Interviewer: The target is an Hpt domain-containing protein from an unclassified Paenibacillus. Its largely helical surface mixes acidic side chains with hydrophobic ones, so how does an antibody Fv satisfy both?

The target sequence: MSEQDHERMQRILSKTKELFLRDAHSRTDVLLTAIALWEQKEVRHQELVDRVYAFAHSLKGLAYTVGCYEVHHLSEQIDSYSIQHSGAWTELSVNELMAQVHELLAELEREWRKAGLVAEGTA

The starting heavy and light chains: VH: EVQLLESGGGLVQPGGSLRLSCAVSGIIFTYTLMNWVRQAPGKGLEWIGIIEYDGSATYATWAKGRFTISRDNSKNTVYLQMNSLRAEDTAVYYCARHYKLPSGKVVGALWGQGTLVTVSS VL: DIQMTQSPSSVSASVGDRVTITCQSSPSVGDLNLSWYQQKPGKAPKLLIYEATKLKSGVPSRFSGSGSGTDFTLTISSLQPEDFATYYCGGIDNSTLQLTFGGGTKVEIK

Folding the sequences together gives this model.
Amino acid sequence: MSEQDHERMQRILSKTKELFLRDAHSRTDVLLTAIALWEQKEVRHQELVDRVYAFAHSLKGLAYTVGCYEVHHLSEQIDSYSIQHSGAWTELSVNELMAQVHELLAELEREWRKAGLVAEGTA
Amino acid sequence: EVQLLESGGGLVQPGGSLRLSCAVSGIIFTYTLMNWVRQAPGKGLEWIGIIEYDGSATYATWAKGRFTISRDNSKNTVYLQMNSLRAEDTAVYYCARHYKLPSGKVVGALWGQGTLVTVSS
Amino acid sequence: DIQMTQSPSSVSASVGDRVTITCQSSPSVGDLNLSWYQQKPGKAPKLLIYEATKLKSGVPSRFSGSGSGTDFTLTISSLQPEDFATYYCGGIDNSTLQLTFGGGTKVEIK
């Protein structure tokens, strides 16, 4: 592989990662809105879980390819937890899922900061 | 069920200090905006200040220098430290939670039940 | 800073009356969601309407919200005994994140 081919591939991957992180940013808006509505009892347990699953599943598909390995790992955990859950979702089991969502969002925040997509705090 | 629970209110003399707590259960804290709001007897709602997840706080002009908001994310708790209290600070103090979305939109409006602070000689 | 001007400051009304309360913001709260709250003596404010027009679950359908931009209205189509309370509009300023309230409207029995 020539040096120019290597440089072109790195630019493509860097651009793909930027697009992935911006898409994740937009999807996070939707997810947090659903969580807020669920906390206000406007969204039922199953509906929230379905939206969490869709969120994690969308991230899982590309996160590894763009080098967001912890995002991929956490997304896969949530994806598996949602599928393996038997019976009706309860407040306790939804809160367990929300703890995993919390970790995934924290990891996304770290990735956004590294990519310069989130302003650092100012004093 | 997510709840906000204020505590730490009571009777205090003018010039005294008091710290209020707001405990929150079952939420994702990374995007939370925690507000303190007060209401004096027979009066309207008055904003005191807001604290973001990273600890950045903004205050109403009248509250600056006397009131400090802080948070302990490991305990899911926000605090209002009130110093140099005066009779006009007598009010019910509420905490309220919103979310600041990555887009900059603010959603949600969850209120606590309030805690009464009485400043009297 | 957002200034919220709410009117009227009080309404004397009978059961069955239509009550209209207005709230005007300066500047516009275009991307901010305006909320309407009901408050009874000794209680915390209770959310009725969010995003200017959306009725919170469990709130009776006689309550409705309308408006956008700078002018917002809360309507109670047929006042009930439990609706005698003080009503507030409120919203968050996107730039300062400050929570700003209207002055309130006290709805009293005539």
């Amino acid at each position: 592989m020539s040096e120019q081919d290597h440089e072109r591939m790195q630019r493509i991957l860097s651009k793909t990662k930027e697009l992935f992180l911006r898409d994740a940013h937009s999807r996070t808006d939707v997810l947090l809105t659903a969580i807020a509505l669920w906390e206000q009892k406007e969204v039922r347990h199953q509906e929230l879980v379905d939206r969490v699953y869709a969120f994690a599943h969308s991230l899982k598909g590309l996160a590894y390819t763009v080098g967001c390995y912890e995002v991929h790992h956490l997304s896969e955990q949530i994806d598996s937890y949602s599928i393996q859950h038997s019976g009706a979702w309860t407040e306790l089991s939804v809160n367990e899922l929300m703890a995993q969502v919390h970790e995934l969002l924290a990891e996304l925040e770290r990735e956004w900061r590294k990519a310069g997509l989130v302003a650092e705090g100012t004093a | 069920e997510v709840q906000l629970l204020e505590s730490g209110g009571g009777l205090v003399q003018p010039g005294g200090s008091l710290r209020l707590s707001c405990a929150v259960s079952g939420i994702i804290f990374t995007y939370t905006l925690m507000n303190w709001v007060r209401q004096a007897p027979g009066k309207g709602l008055e904003w005191i200040g807001i604290i973001e997840y990273d600890g950045s706080a903004t205050y109403a002009t009248w509250a600056k220098g006397r009131f400090t908001i802080s948070r302990d994310n490991s305990k899911n708790t926000v605090y209002l430290q009130m110093n140099s209290l005066r009779a006009e600070d007598t009010a019910v103090y509420y905490c309220a939670r919103h979310y600041k979305l990555p887009s900059g939109k603010v959603v949600g409006a969850l209120w606590g039940q309030g805690t009464l602070v009485t400043v009297s000689s | 800073d957002i200034q919220m001007t709410q009117s009227p400051s009080s309404v004397s009304a009978s059961v069955g009356d239509r009550v209209t309360i207005t709230c005007q913001s300066s500047p516009s709260v275009g991307d901010l969601n305006l909320s309407w709250y009901q408050q009874k003596p000794g209680k915390a404010p209770k959310l009725l309407i969010y995003e200017a027009t959306k009725l919170k679950s469990g709130v009776p359908s006689r309550f409705s919200g309308s408006g956008s931009g700078t002018d917002f209205t809360l309507t109670i189509s047929s006042l009930q005994p439990e609706d005698f309370a003080t009503y507030y509009c409120g919203g968050i300023d996107n730039s300062t994140l400050q929570l700003t309230f209207g002055g309130g409207t006290k709805v009293e029995i005539k």

Designer: Initially, heavy CDR-H3 lies along the target's Asp29 to Gln40, CDR-H1 reaches its His102 and Glu109, and light CDR-L2 meets its Glu42. Numbering is sequential in each chain. All structures and effects here come from computational prediction, not measurement.

Interviewer: Is heavy Gly108Asp harmful or helpful?

Designer: Very harmful, the predictions say. Both residues only graze the target's Ala36 and Gln40, so the contacts don't explain it. Perhaps CDR-H3 needs glycine's flexibility.

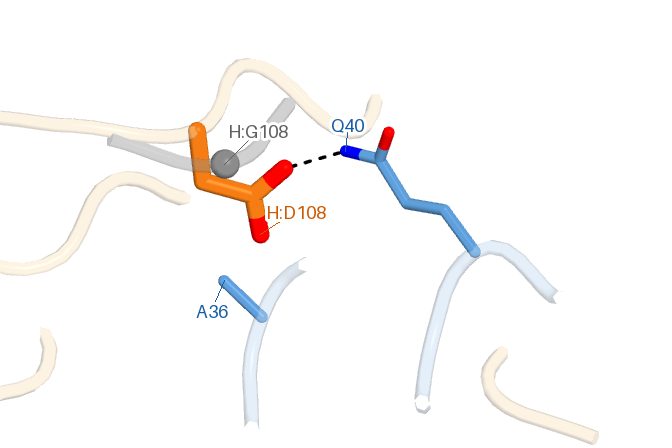
Heavy Gly108Asp near target Ala36 and Gln40, with the old side chain gray, the new orange and target residues blue. Only one of the repeated predictions is pictured each time, with dashes for its possible hydrogen bonds; the description keeps to bonds found in a majority of the models.

Interviewer: Does heavy Tyr99Leu with Leu101Thr reduce binding?

Designer: No, predicted binding holds, and the parent sequence stays. In CDR-H3, Leu99 keeps the target's Ala36 but loses tyrosine's hydrogen bond to Glu39. Thr101 keeps the target's Asp29 and Leu32, adding a hydrogen bond to Asp29. Loss and gain may cancel.

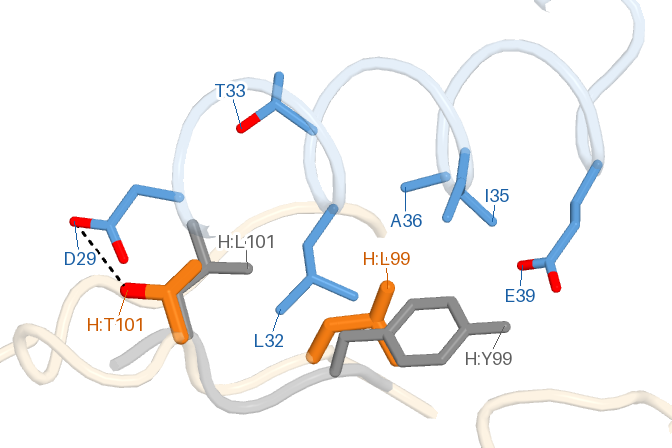
Heavy Tyr99Leu and Leu101Thr beside target Asp29, Leu32, Ala36 and Glu39.

Interviewer: In which direction does heavy Val107Gln push binding?

Designer: Sharply downward, as modelled. This CDR-H3 valine skims the target's Thr33 and Ala36, whereas glutamine hydrogen-bonds to Thr33. That apparent gain leaves the drop unexplained.

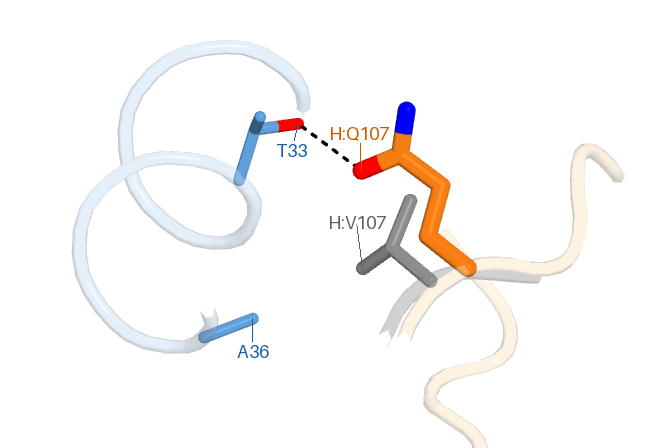
Heavy Val107Gln beside target Thr33 and Ala36.

Interviewer: Say whether heavy Tyr99Asp with Ser103Gln raises binding.

Designer: It doesn't; predicted binding falls steeply. Tyr99 and Ser103 hydrogen-bond to the target's Glu39 and Asp29 respectively, but the variant cannot be placed reliably. Aspartate might repel Glu39, though either substitution could be responsible.

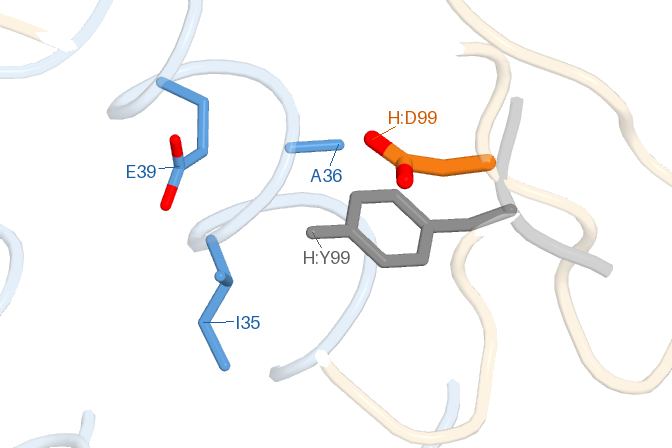
Heavy Tyr99Asp near target Ile35, Ala36 and Glu39.

Interviewer: Can you tell me whether heavy Leu101Phe improves or worsens binding?

Designer: It worsens predicted binding greatly. Leucine rests against the target's Asp29 and Leu32; with phenylalanine, the binding geometry is uncertain. A rigid ring may not fit there.

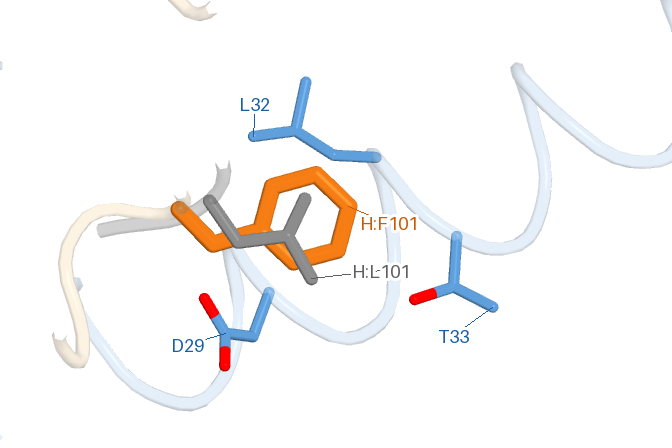
Heavy Leu101Phe near target Asp29, Leu32 and Thr33.

Interviewer: Would you expect heavy Leu101His with light Lys56Asn to destabilise the complex?

Designer: Yes, probably severely. No dependable arrangement emerges. The variant again puts a ring at heavy 101, and removes the CDR-L2 lysine that forms a salt bridge with the target's Glu42. Their effects can't be separated.

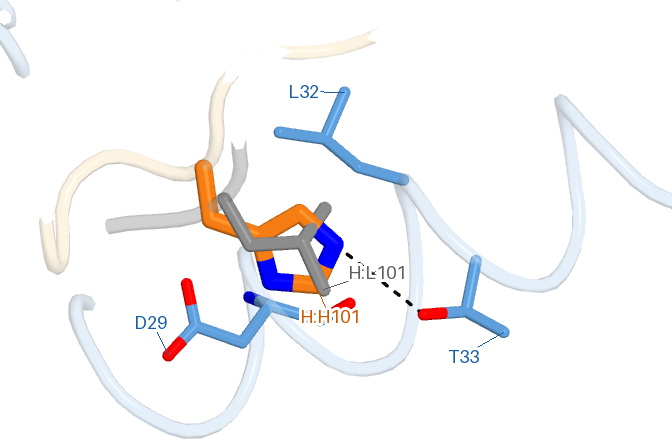
Heavy Leu101His near target Asp29, Leu32 and Thr33.

Interviewer: Is heavy Phe29Leu with Thr30Tyr harmful or helpful?

Designer: Helpful, by prediction, so this becomes the parent sequence. Both original CDR-H1 residues hardly reach the target's His102. Now Leu29 touches it and Ile35, while Tyr30 meets Ala106 and Glu109 and hydrogen-bonds to His102 through its backbone. Heavy Tyr53 also engages that histidine. Together, the substitutions seem to seat the loop more closely.

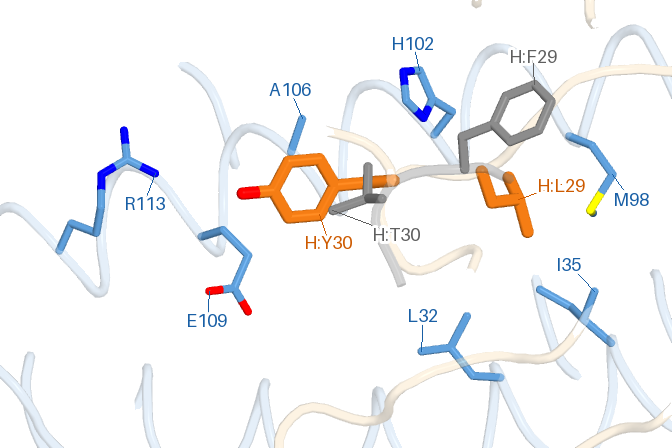
Heavy Phe29Leu and Thr30Tyr among target Ile35, His102, Ala106 and Glu109.

Interviewer: Does heavy Tyr31Phe reduce binding?

Designer: No, computed binding holds, and the parent sequence keeps tyrosine. This CDR-H1 ring loses its hydrogen bond to the target's Glu109, but still covers Leu32 and Leu105 and now reaches Trp112. The hydroxyl looks dispensable.

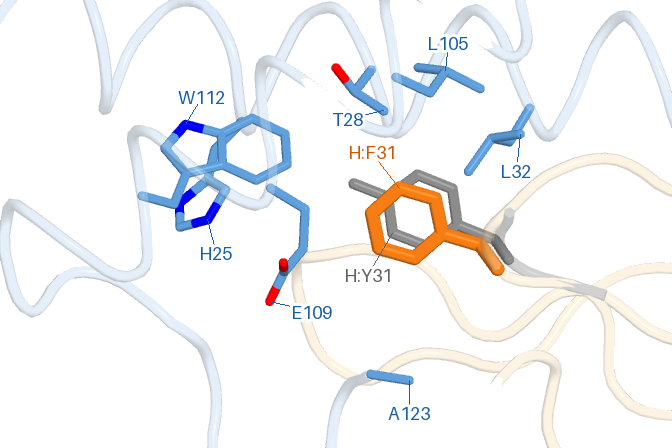
Heavy Tyr31Phe among target Leu32, Leu105, Glu109 and Trp112.

Interviewer: In which direction does heavy Leu29Phe with light Lys56Asn push binding?

Designer: Far downward, in the prediction. Phe29 adds contact with the target's Met98 and Val101, but heavy Tyr30 loses its hold on Ala106 and its hydrogen bond to His102. Light Asn56 also gives up the salt bridge to the target's Glu42. Either loss could matter.

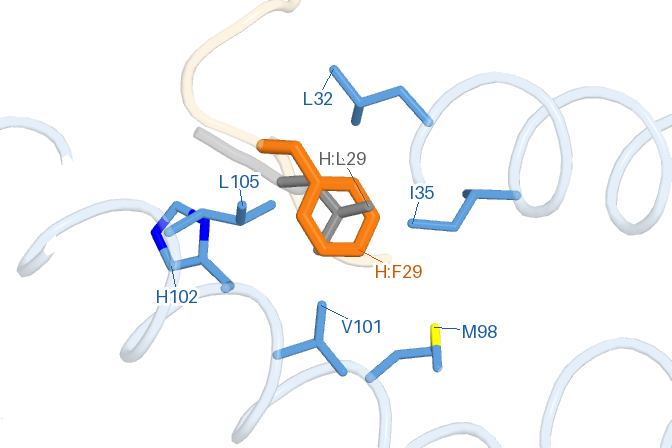
Heavy Leu29Phe among target Ile35, Met98, Val101 and His102.

Interviewer: Say whether heavy Leu29Arg with Arg97Glu raises binding.

Designer: It doesn't; expected binding drops heavily, and the placement is unreliable. Arg29 brings charge where leucine touches the target's Ile35. Glu97, at the base of CDR-H3, swaps a salt bridge with the target's Glu39 for possible repulsion. Both are plausible culprits.

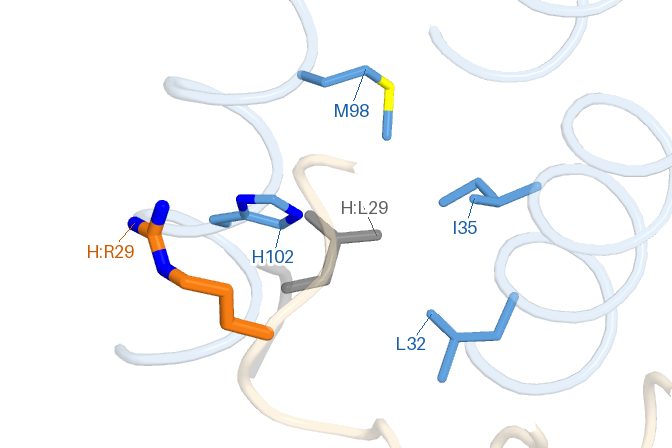
Heavy Leu29Arg near target Leu32, Ile35, Met98 and His102.

Interviewer: Does heavy Ser103Phe improve or worsen binding?

Designer: It worsens it, as computed. Serine hydrogen-bonds to the target's Asp29 through both backbone and side chain. Phenylalanine lies against His25, Ser26 and Asp29 without those bonds, apparently a poor exchange.

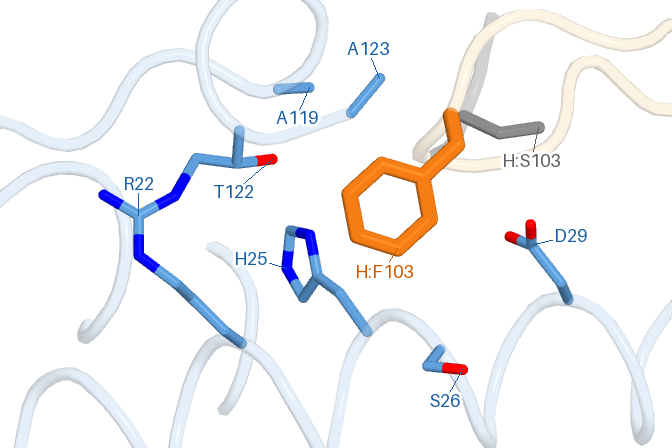
Heavy Ser103Phe beside target His25, Ser26 and Asp29.

Interviewer: Would you expect heavy Ser103Val to destabilise the complex?

Designer: Yes, likely by a lot, and no trustworthy structure results. Valine also lacks a hydroxyl for the target's Asp29, and its branching may additionally strain the loop.

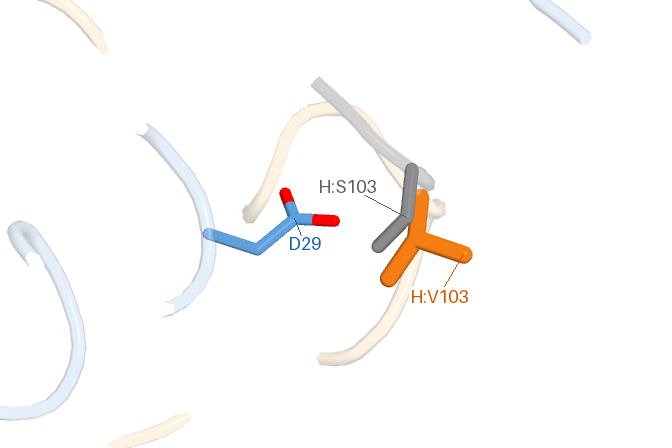
Heavy Ser103Val near target Asp29.

Interviewer: Is heavy Pro102Phe harmful or helpful?

Designer: Helpful, according to the prediction, and it joins the parent sequence. At this CDR-H3 position, proline touches the target's His25 and Thr28. Phenylalanine extends to Asp29, Trp112 and Ala119, and its backbone, which has the amide hydrogen proline lacks, hydrogen-bonds to Asp29. These gains seem to outweigh the hydrogen bonds that heavy Tyr30 and Tyr53 lose to the target's His102.

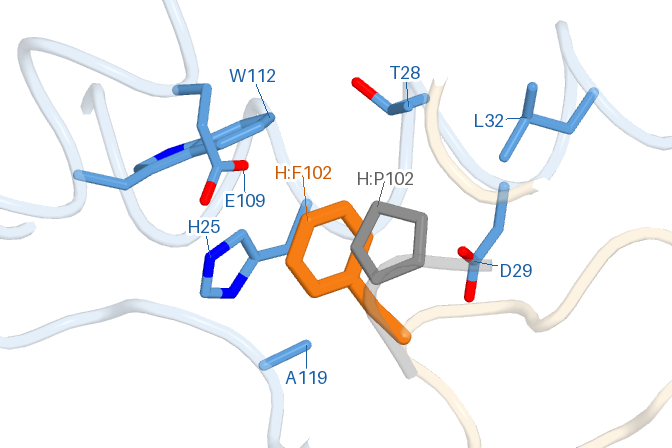
Heavy Pro102Phe among target His25, Thr28, Asp29, Trp112 and Ala119.

Interviewer: Does heavy Asp54Thr with Leu101Lys reduce binding?

Designer: Yes, it reduces modelled binding. In CDR-H2, Asp54 lies along the target's Gly121 to Ala123; threonine hydrogen-bonds to the Gly121 backbone but loses Ala123. Lys101 keeps leucine's contacts and adds a hydrogen bond to the target's Thr33. The contacts reveal no clear cause.

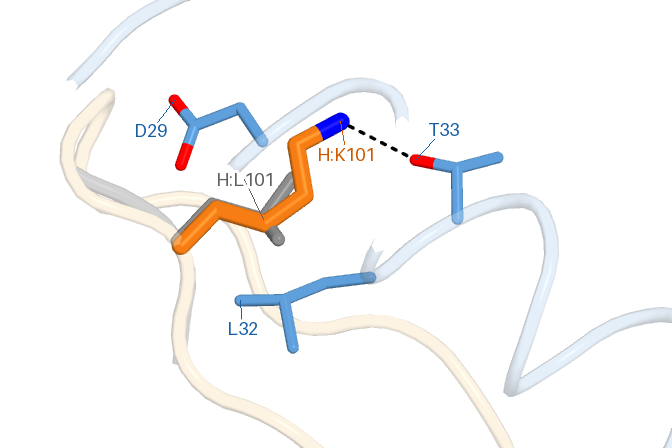
Heavy Leu101Lys beside target Asp29, Leu32 and Thr33.

Interviewer: In which direction does heavy Val107His push binding?

Designer: Downward, by prediction. Histidine sits closer than valine to the target's Thr33 and Ala36, while heavy Asp54 loses the target's Gly121 and Thr122. As with glutamine, a larger polar side chain may disturb the fit.

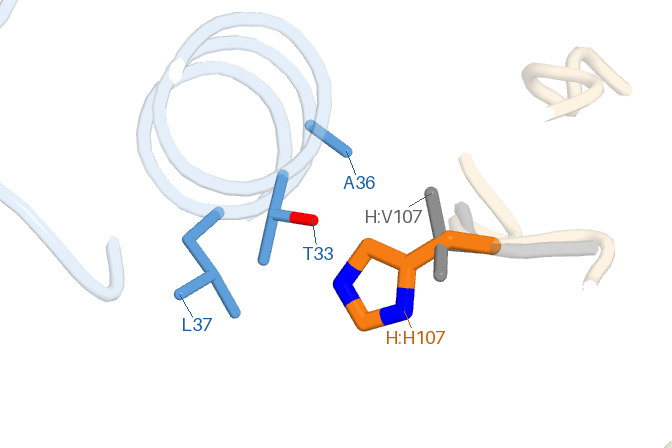
Heavy Val107His beside target Thr33, Ala36 and Leu37.

Interviewer: Say whether heavy Phe102Gly raises binding.

Designer: It doesn't; predicted binding falls a long way. Glycine retains the backbone hydrogen bond to the target's Asp29 but loses all the ring's packing, including Trp112. That suggests the backbone bond alone is insufficient.

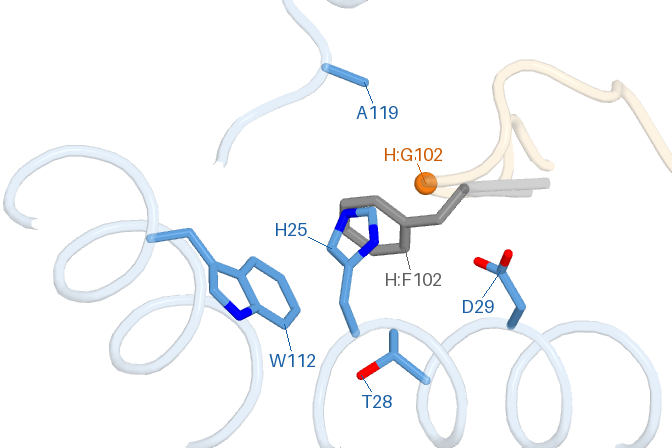
Heavy Phe102Gly near target His25, Thr28, Asp29, Trp112 and Ala119.

Interviewer: Does heavy Tyr53Phe with light Ser57Asn improve or worsen binding?

Designer: Neither; it looks neutral in the prediction, so the parent sequence stands. In CDR-H2, Tyr53 only brushes the target's Gly121, and phenylalanine makes no lasting contact. In CDR-L2, Asn57 keeps serine's backbone bond to the target's Glu42 and adds a hydrogen bond to the Lys41 backbone. Heavy Tyr31, however, loses its bond to the target's Glu109.

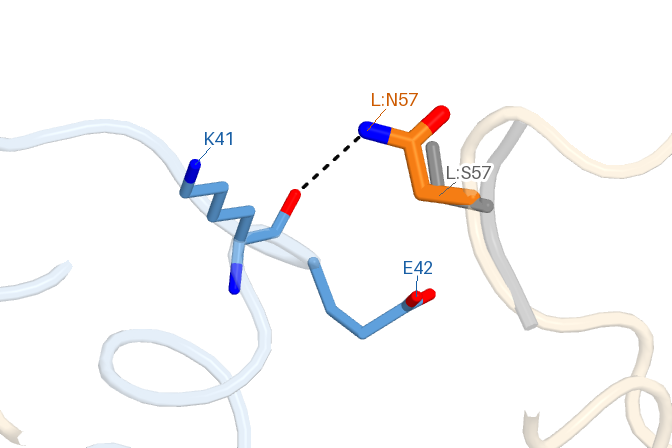
Light Ser57Asn beside target Lys41 and Glu42.

Interviewer: Which design comes out best overall?

Designer: The one carrying heavy Phe29Leu, Thr30Tyr and Pro102Phe. Its interface is confidently modelled, and its predicted binding far exceeds the starting design's.

Its sequences: VH: EVQLLESGGGLVQPGGSLRLSCAVSGIILYYTLMNWVRQAPGKGLEWIGIIEYDGSATYATWAKGRFTISRDNSKNTVYLQMNSLRAEDTAVYYCARHYKLFSGKVVGALWGQGTLVTVSS VL: DIQMTQSPSSVSASVGDRVTITCQSSPSVGDLNLSWYQQKPGKAPKLLIYEATKLKSGVPSRFSGSGSGTDFTLTISSLQPEDFATYYCGGIDNSTLQLTFGGGTKVEIK

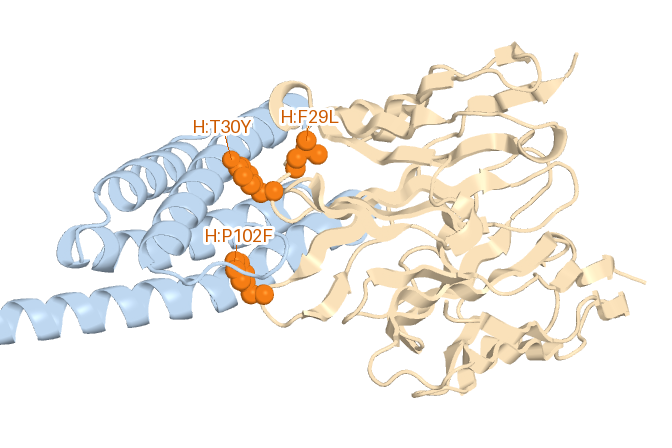
The final complex, with the target pale blue, the binder pale orange and side chains that differ from the start as orange spheres.

Interviewer: So what does this target want from a binder?

Designer: The predictions favor an aromatic ring at heavy 102, reaching the target's His25 and Trp112. In CDR-H1, they favor Leu29 paired with Tyr30 near the target's His102, and tolerate either tyrosine or phenylalanine at heavy 31, over its Leu32.

For the target's acids, they favor heavy Ser103 at Asp29. Heavy Arg97 and Tyr99 at Glu39, and light Lys56 near Glu42, also look worth keeping, although these are only ever changed alongside other residues.

They disfavor a ring at heavy 101, hydrophobic replacements for heavy Ser103, larger polar residues at heavy 107, aspartate at heavy 108 and glycine at heavy 102. An extra hydrogen bond is, by itself, no promise of better predicted binding.